Q: The target is a DUF982 domain-containing protein from Mesorhizobium, possibly just one domain of it: MTNKPFDRPITVDDPDVGRIEIASVREAMDYLSAVDWPFEDLLEKAIHTAEAALEGTCSTSDARDAFLKAARAANVVIFD

The starting binder is a nanobody, numbered sequentially along its chain: EVQLVESGGGLVQAGGSLRLSCVASGIDVSNNDMAWYRQPPGNERDWVATIIGEMLSYADSVKGRFTVSRDNAKNTLYLQMNSLEPEDTATYYCWDIRNRIWGQGTLVTVSS

Co-folded model of the target and the binder:
Amino acid sequence: MTNKPFDRPITVDDPDVGRIEIASVREAMDYLSAVDWPFEDLLEKAIHTAEAALEGTCSTSDARDAFLKAARAANVVIFD
Amino acid sequence: EVQLVESGGGLVQAGGSLRLSCVASGIDVSNNDMAWYRQPPGNERDWVATIIGEMLSYADSVKGRFTVSRDNAKNTLYLQMNSLEPEDTATYYCWDIRNRIWGQGTLVTVSS
């Protein structure tokens, strides 16, 4: 599947991984997989929406929003 | 059991280069997300660089000077450090994100 960039990047500051700029659907999926998450439902939604965006069945904006919801619920520091 | 062993530190003059190695056992470096941290003398451990999949991120203070890479055949993570400055003096640690394992560290001293 071809990677799809976000319209604008999301910067996260995570004590386990440092400060990361996430600029694409693939990068968001990679970060979601790298760390543990407290809310499995939000994680699953973020991953599912990212996969759908890569397949073209939803927008990259939808994937971006689902990622932000999971990250904010996990108290990840975000610069959006 | 996961173990990480750093090496390659030493004394180098400002402007010089050094390559650090982090040899892993118990995990495959190719399949694990990892990071480099450093602890300057008398200070807290600071984040340096991260590799997640193919995504690379660097602290602002090292961008353009440091490069992370993997050598899967040797199960090793590298940190190539160029244009070293005295402020880079620290003990450097590799970190396995998923398993939350530190290496023992390797000391880098940059003289002016």

Where is the site?

A: It spans the target's loop at P15 and D16, strand V17 to E21, helix residues between R26 and A34, and the loop at D36. All structures and outcomes here are computed predictions about the interface, not measurements.

Q: Binder M55, in CDR2, packs against target E27, while CDR1's S30 and M34 make no lasting contact. Should I expect S30→D + M34→L + M55→R to leave binding intact?

A: No, predicted binding is far worse. No reliable pose emerges, so contacts can't explain the loss.

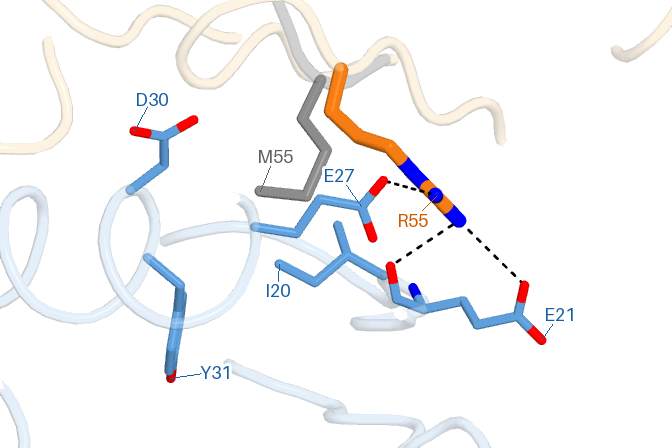
M55→R near target E27 and D30, with the old side chain gray, the new orange and the target blue. In every panel, a dashed line is a polar contact in that particular model; the text counts only contacts that most of the models share.

Q: Binder D33 touches target A34. In CDR3, R98 hydrogen-bonds to target S33's backbone and salt-bridges D36, while R100 salt-bridges D16. Does D33→F + R98→T + R100→G reduce affinity?

A: Yes, sharply in the prediction, which finds no dependable pose. Removing both positive partners of those aspartates is a plausible cause.

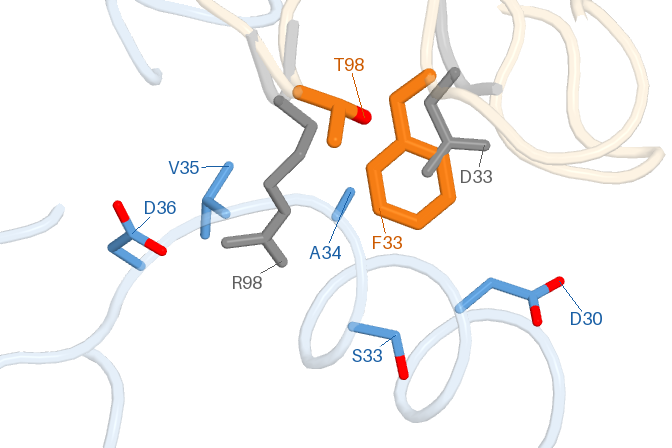
R98→T + D33→F, overlaid on the earlier pose, near target S33, A34 and D36.

Q: In CDR2, S57 touches target I20 and hydrogen-bonds to R19's backbone, and M55 meets E27. Suppose M55→R + S57→W were introduced. What would happen?

A: Predicted binding improves greatly, making this the best design so far. R55 keeps target E27 and adds a salt bridge to D30. W57 lies against target I20 and E27 and hydrogen-bonds to E21's backbone. Framework W47 also gains target I20, though binder I52 loses V17. The large ring probably covers surface that serine leaves exposed, but the changes share the credit.

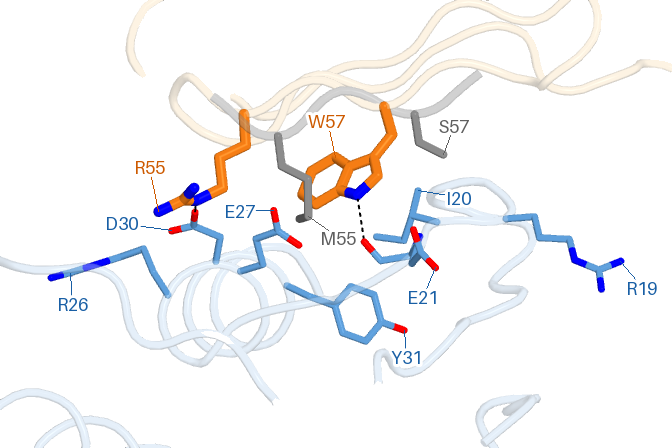
M55→R + S57→W near target I20, E21, E27 and D30.

Q: W57 now contacts target I20, E21 and E27, and CDR3's W95 touches D16 and bonds to its backbone. Judge W57→H + W95→N: does binding drop?

A: Yes, it is predicted to drop steeply, with no settled pose. Both replacements can hydrogen-bond, but probably cover too little surface.

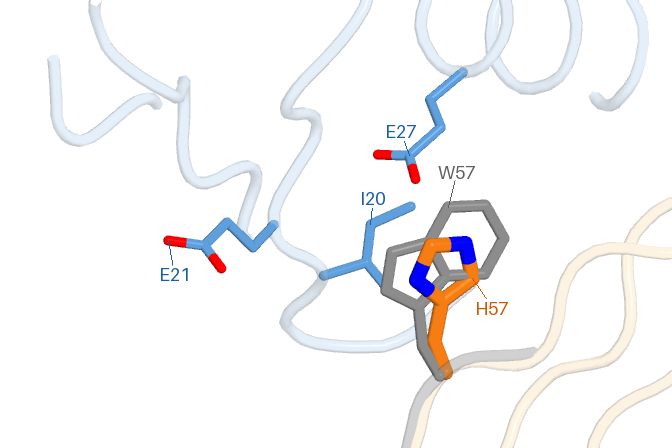
W57→H, overlaid on the earlier pose, near target I20, E21 and E27.

Q: CDR3's I97 rests on target V17, and W57 on I20 and E27. Is W57→L + I97→Y better, worse or the same as the best design so far?

A: Far worse by prediction, and its placement is uncertain. Leucine lacks tryptophan's hydrogen-bond donor, and tyrosine may crowd target V17.

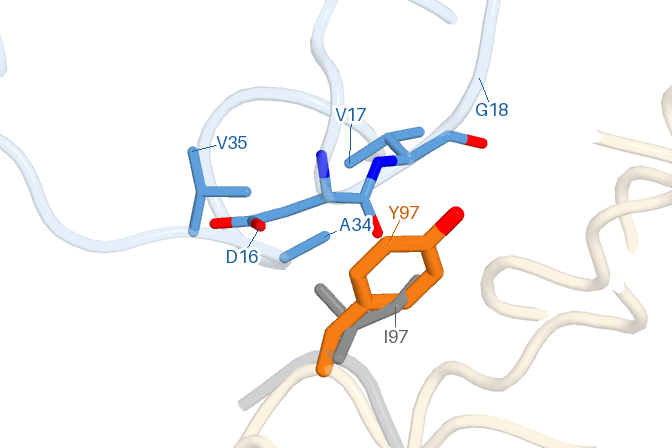
I97→Y, overlaid on the earlier pose, near target D16, V17 and A34.

Q: CDR2's T50 hydrogen-bonds to target V17's backbone, and R98 holds S33 and D36. Is T50→L + R98→K worse at binding?

A: Yes, it is modelled as far worse, without a trustworthy pose. Leucine has no hydroxyl, and lysine, though positive, may not bridge both of arginine's partners.

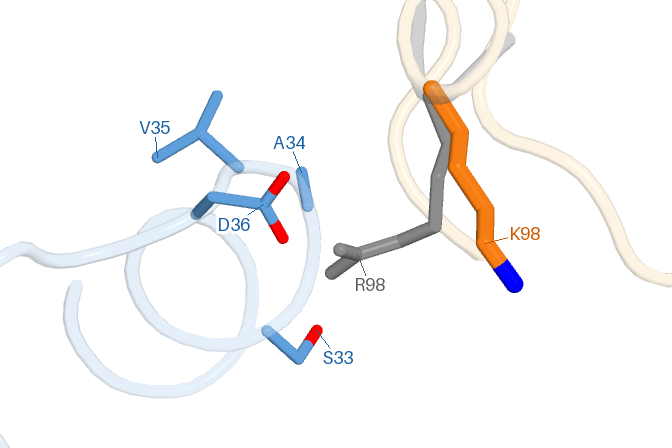
R98→K, overlaid on the earlier pose, near target S33 and D36.

Q: CDR2's I52 sits against target D30 and A34, and R100 pairs with D16. Should I expect I52→K + R100→K to change binding?

A: Yes, much for the worse in the prediction, with no clear pose. A charge at binder position 52 may suit the partly nonpolar surface poorly.

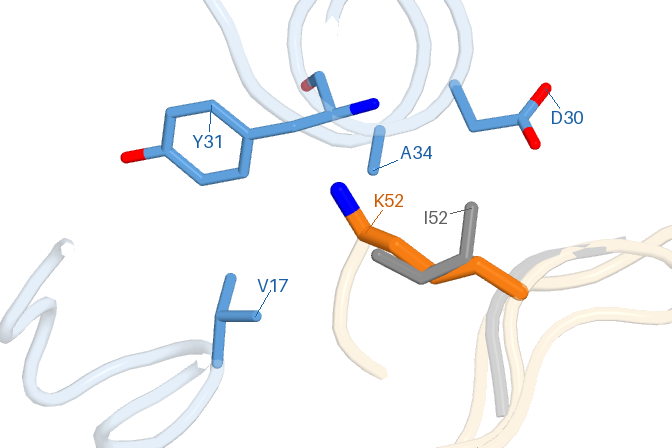
I52→K, overlaid on the earlier pose, near target V17, D30 and A34.

Q: R55 contacts target E27 and D30, and W57 contacts I20, E21 and E27. Does R55→M + W57→I reduce affinity?

A: Yes, predicted affinity falls heavily, and no pose is convincing. The side chains lose both a charge and a ring, and either could matter.

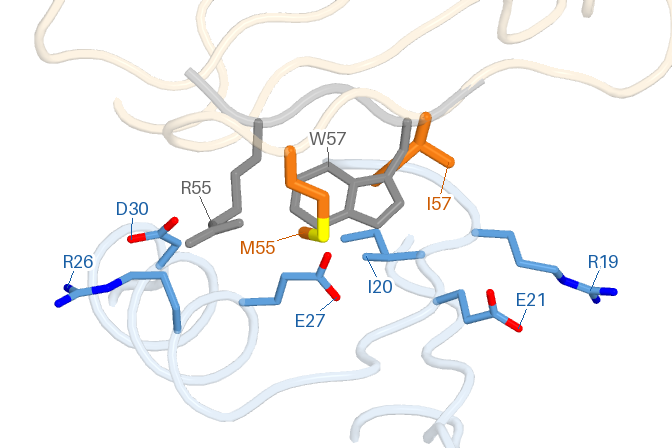
R55→M + W57→I near target I20, E21, E27 and D30.

Q: Binder D33 touches target A34, R55 pairs with D30, and W57 covers I20. Suppose D33→N + R55→M + W57→S were introduced?

A: Predicted binding weakens greatly. N33 keeps target A34, M55 touches I20 and E27, and S57 bonds to R19's backbone. Binder I52 gains contacts, but W47 loses target I20 and R98 loses its salt bridge. This is nearly the starting sequence, so it probably surrenders the earlier gain.

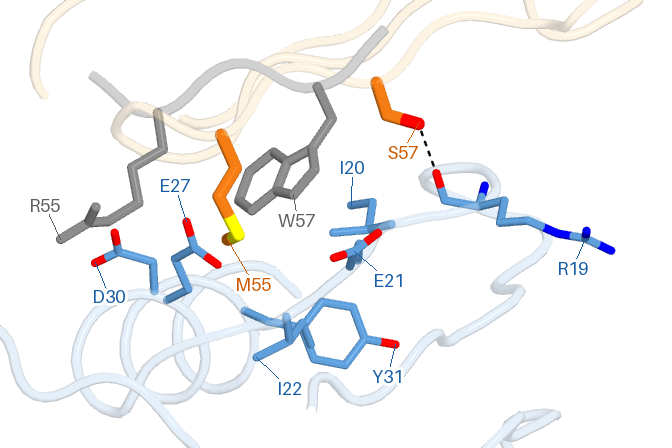
R55→M + W57→S near target R19, I20 and E27.

Q: I97 touches target V17, and R100 pairs with D16. Judge I97→L + R100→H: does binding drop?

A: Yes, computed binding drops a long way. L97 still touches target V17, but H100 hydrogen-bonds to D36 instead of pairing with D16. Histidine is shorter and mostly neutral, making the lost salt bridge the likelier cause.

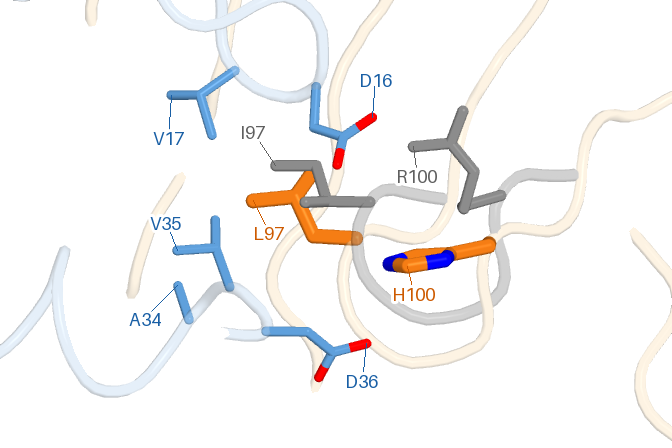
I97→L + R100→H near target D16, V17 and D36.

Q: CDR1's N31 has no stable contact, I52 touches target D30 and A34, and R55 meets E27 and D30. Is N31→L + I52→L + R55→M better, worse or the same?

A: Better, by prediction, and it becomes the best design so far. L31 stays out of contact, L52 reaches target V17, D30, Y31 and A34, and M55 lies against R26 and E27. Leucine's branching may fit this patch better, though no candidate isolates it. The salt bridge from R55 appears dispensable here.

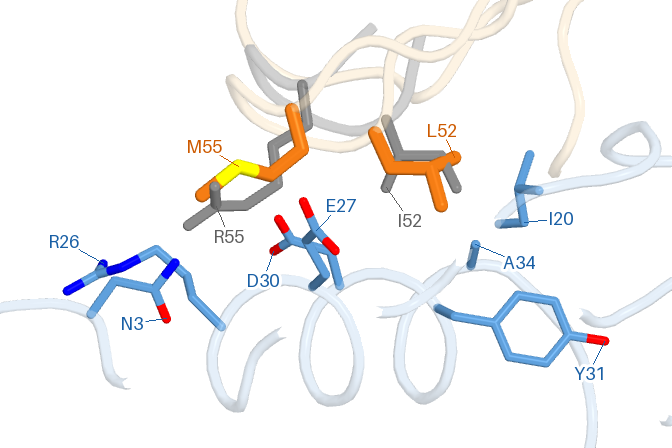
I52→L + R55→M near target R26, E27, D30, Y31 and A34.

Q: Binder D33 now only grazes target D30 and A34, L52 spans V17, D30, Y31 and A34, and I97 touches V17. Is D33→W + L52→I + I97→T worse?

A: Yes, far worse in the model, which cannot place it reliably. Packing around target V17 may suffer, or the added tryptophan may not fit.

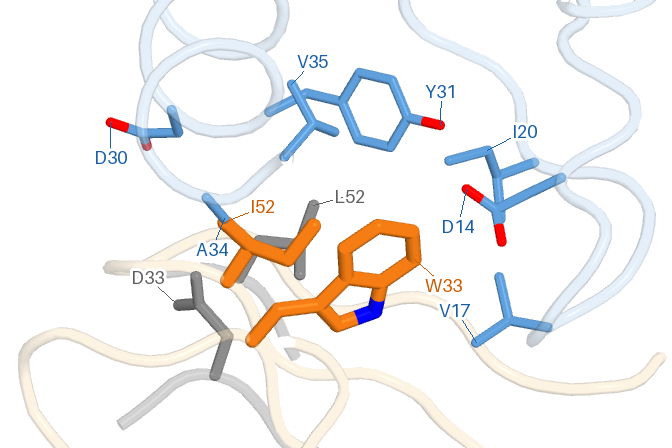
L52→I + D33→W near target V17, D30, Y31 and A34.

Q: L52 fills that patch, and W57 contacts target I20, E21 and E27. Should I expect L52→F + W57→Y to leave binding intact?

A: No, expect it to be much worse. F52 gains target I20 but loses A34, and Y57 keeps I20 and E21 but loses E27. M55 also loses target E27, and W47 loses I20 and its bond to V17. The new rings seem to unsettle their neighbors.

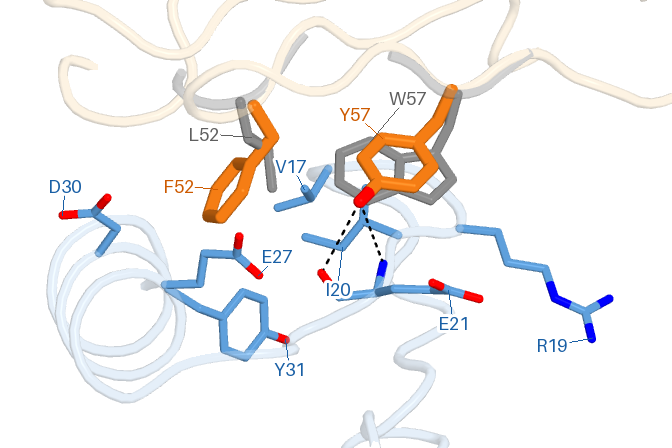
L52→F + W57→Y near target V17, I20, E21 and E27, with the old binder overlaid on the new pose.

Q: With L52 against target V17 and the helix, and W57 on I20, E21 and E27, does L52→I + W57→L reduce affinity?

A: Yes, predicted affinity plunges, leaving no credible pose. Both replacements are hydrophobic, which suggests that shape and size matter too.

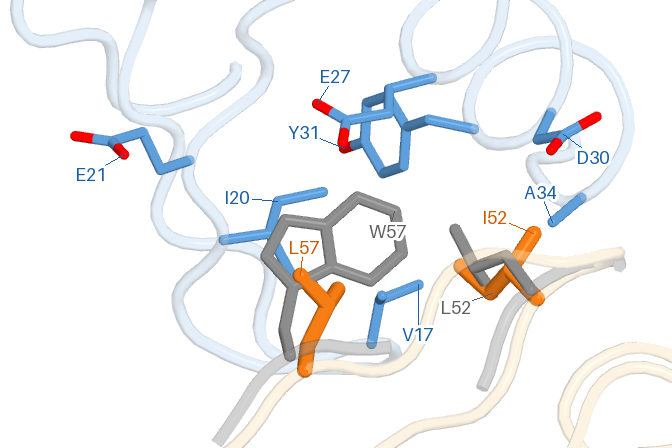
L52→I + W57→L near target V17, I20, E27 and Y31.

Q: Binder D33 brushes the target helix, I97 touches target V17, and R100 pairs with D16. Suppose D33→Y + I97→M + R100→Y were introduced?

A: Binding would probably weaken greatly, and the pose is unresolved. Tyrosine cannot replace the salt bridge, though the other changes may contribute.

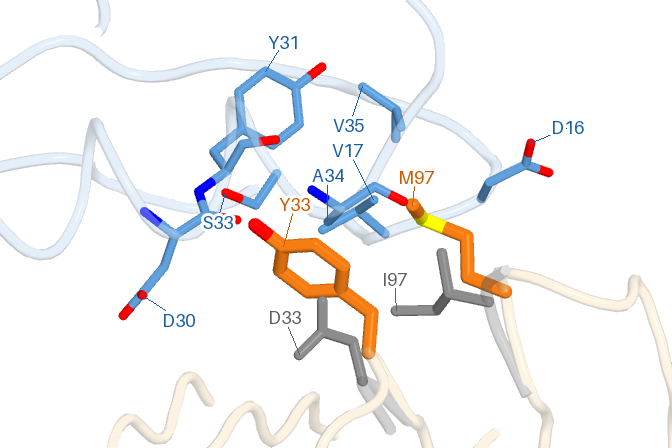
I97→M + D33→Y, overlaid on the earlier pose, near target V17, D30 and A34.

Q: Binder D33 skims target D30 and A34, W57 covers I20, E21 and E27, and R98 holds S33 and D36. Judge D33→Q + W57→Y + R98→S: does binding drop?

A: Yes, the predicted drop is large. Q33 hydrogen-bonds to target S33 and D30's backbone, and Y57 touches I20 and bonds to E27. But S98 makes no lasting contact, and L52 loses target D30 and A34. The new hydrogen bonds apparently cannot repay those losses.

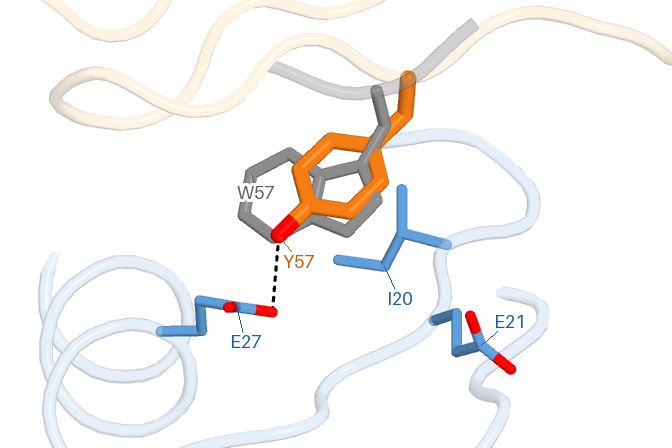
W57→Y near target I20, E21 and E27.

Q: Which design is best overall?

A: The one carrying N31→L + I52→L + S57→W, predicted with a confident interface to bind far better than the start: EVQLVESGGGLVQAGGSLRLSCVASGIDVSLNDMAWYRQPPGNERDWVATILGEMLWYADSVKGRFTVSRDNAKNTLYLQMNSLEPEDTATYYCWDIRNRIWGQGTLVTVSS

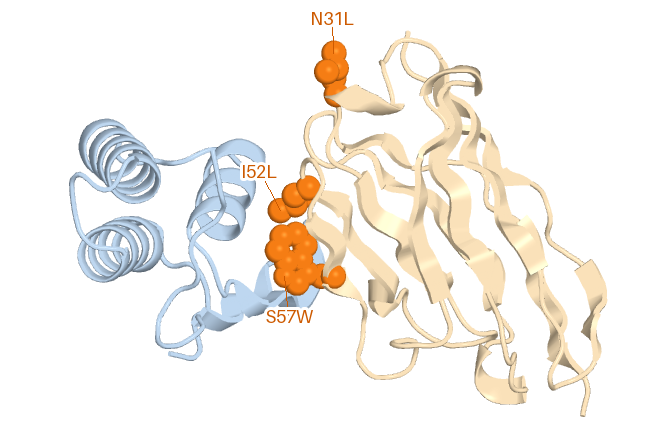
The final complex, with the target pale blue, the binder pale orange and changed side chains as orange spheres.

Q: What does this target want from a binder?

A: The predictions favor tryptophan at binder position 57, covering target I20, E21 and E27, and leucine at 52, between target V17 and the helix. Methionine suffices at 55, with I97 against target V17. They favor arginines at 98 and 100 for target D36 and D16. Binder Y37, W47, T50 and W95 supply hydrogen bonds to the target backbone from P15 to V17.

They disfavor shrinking W57, replacing either arginine, adding charge or a ring at 52, and placing aromatics at binder position 33. Every candidate combines changes, so these single-position preferences remain inferences.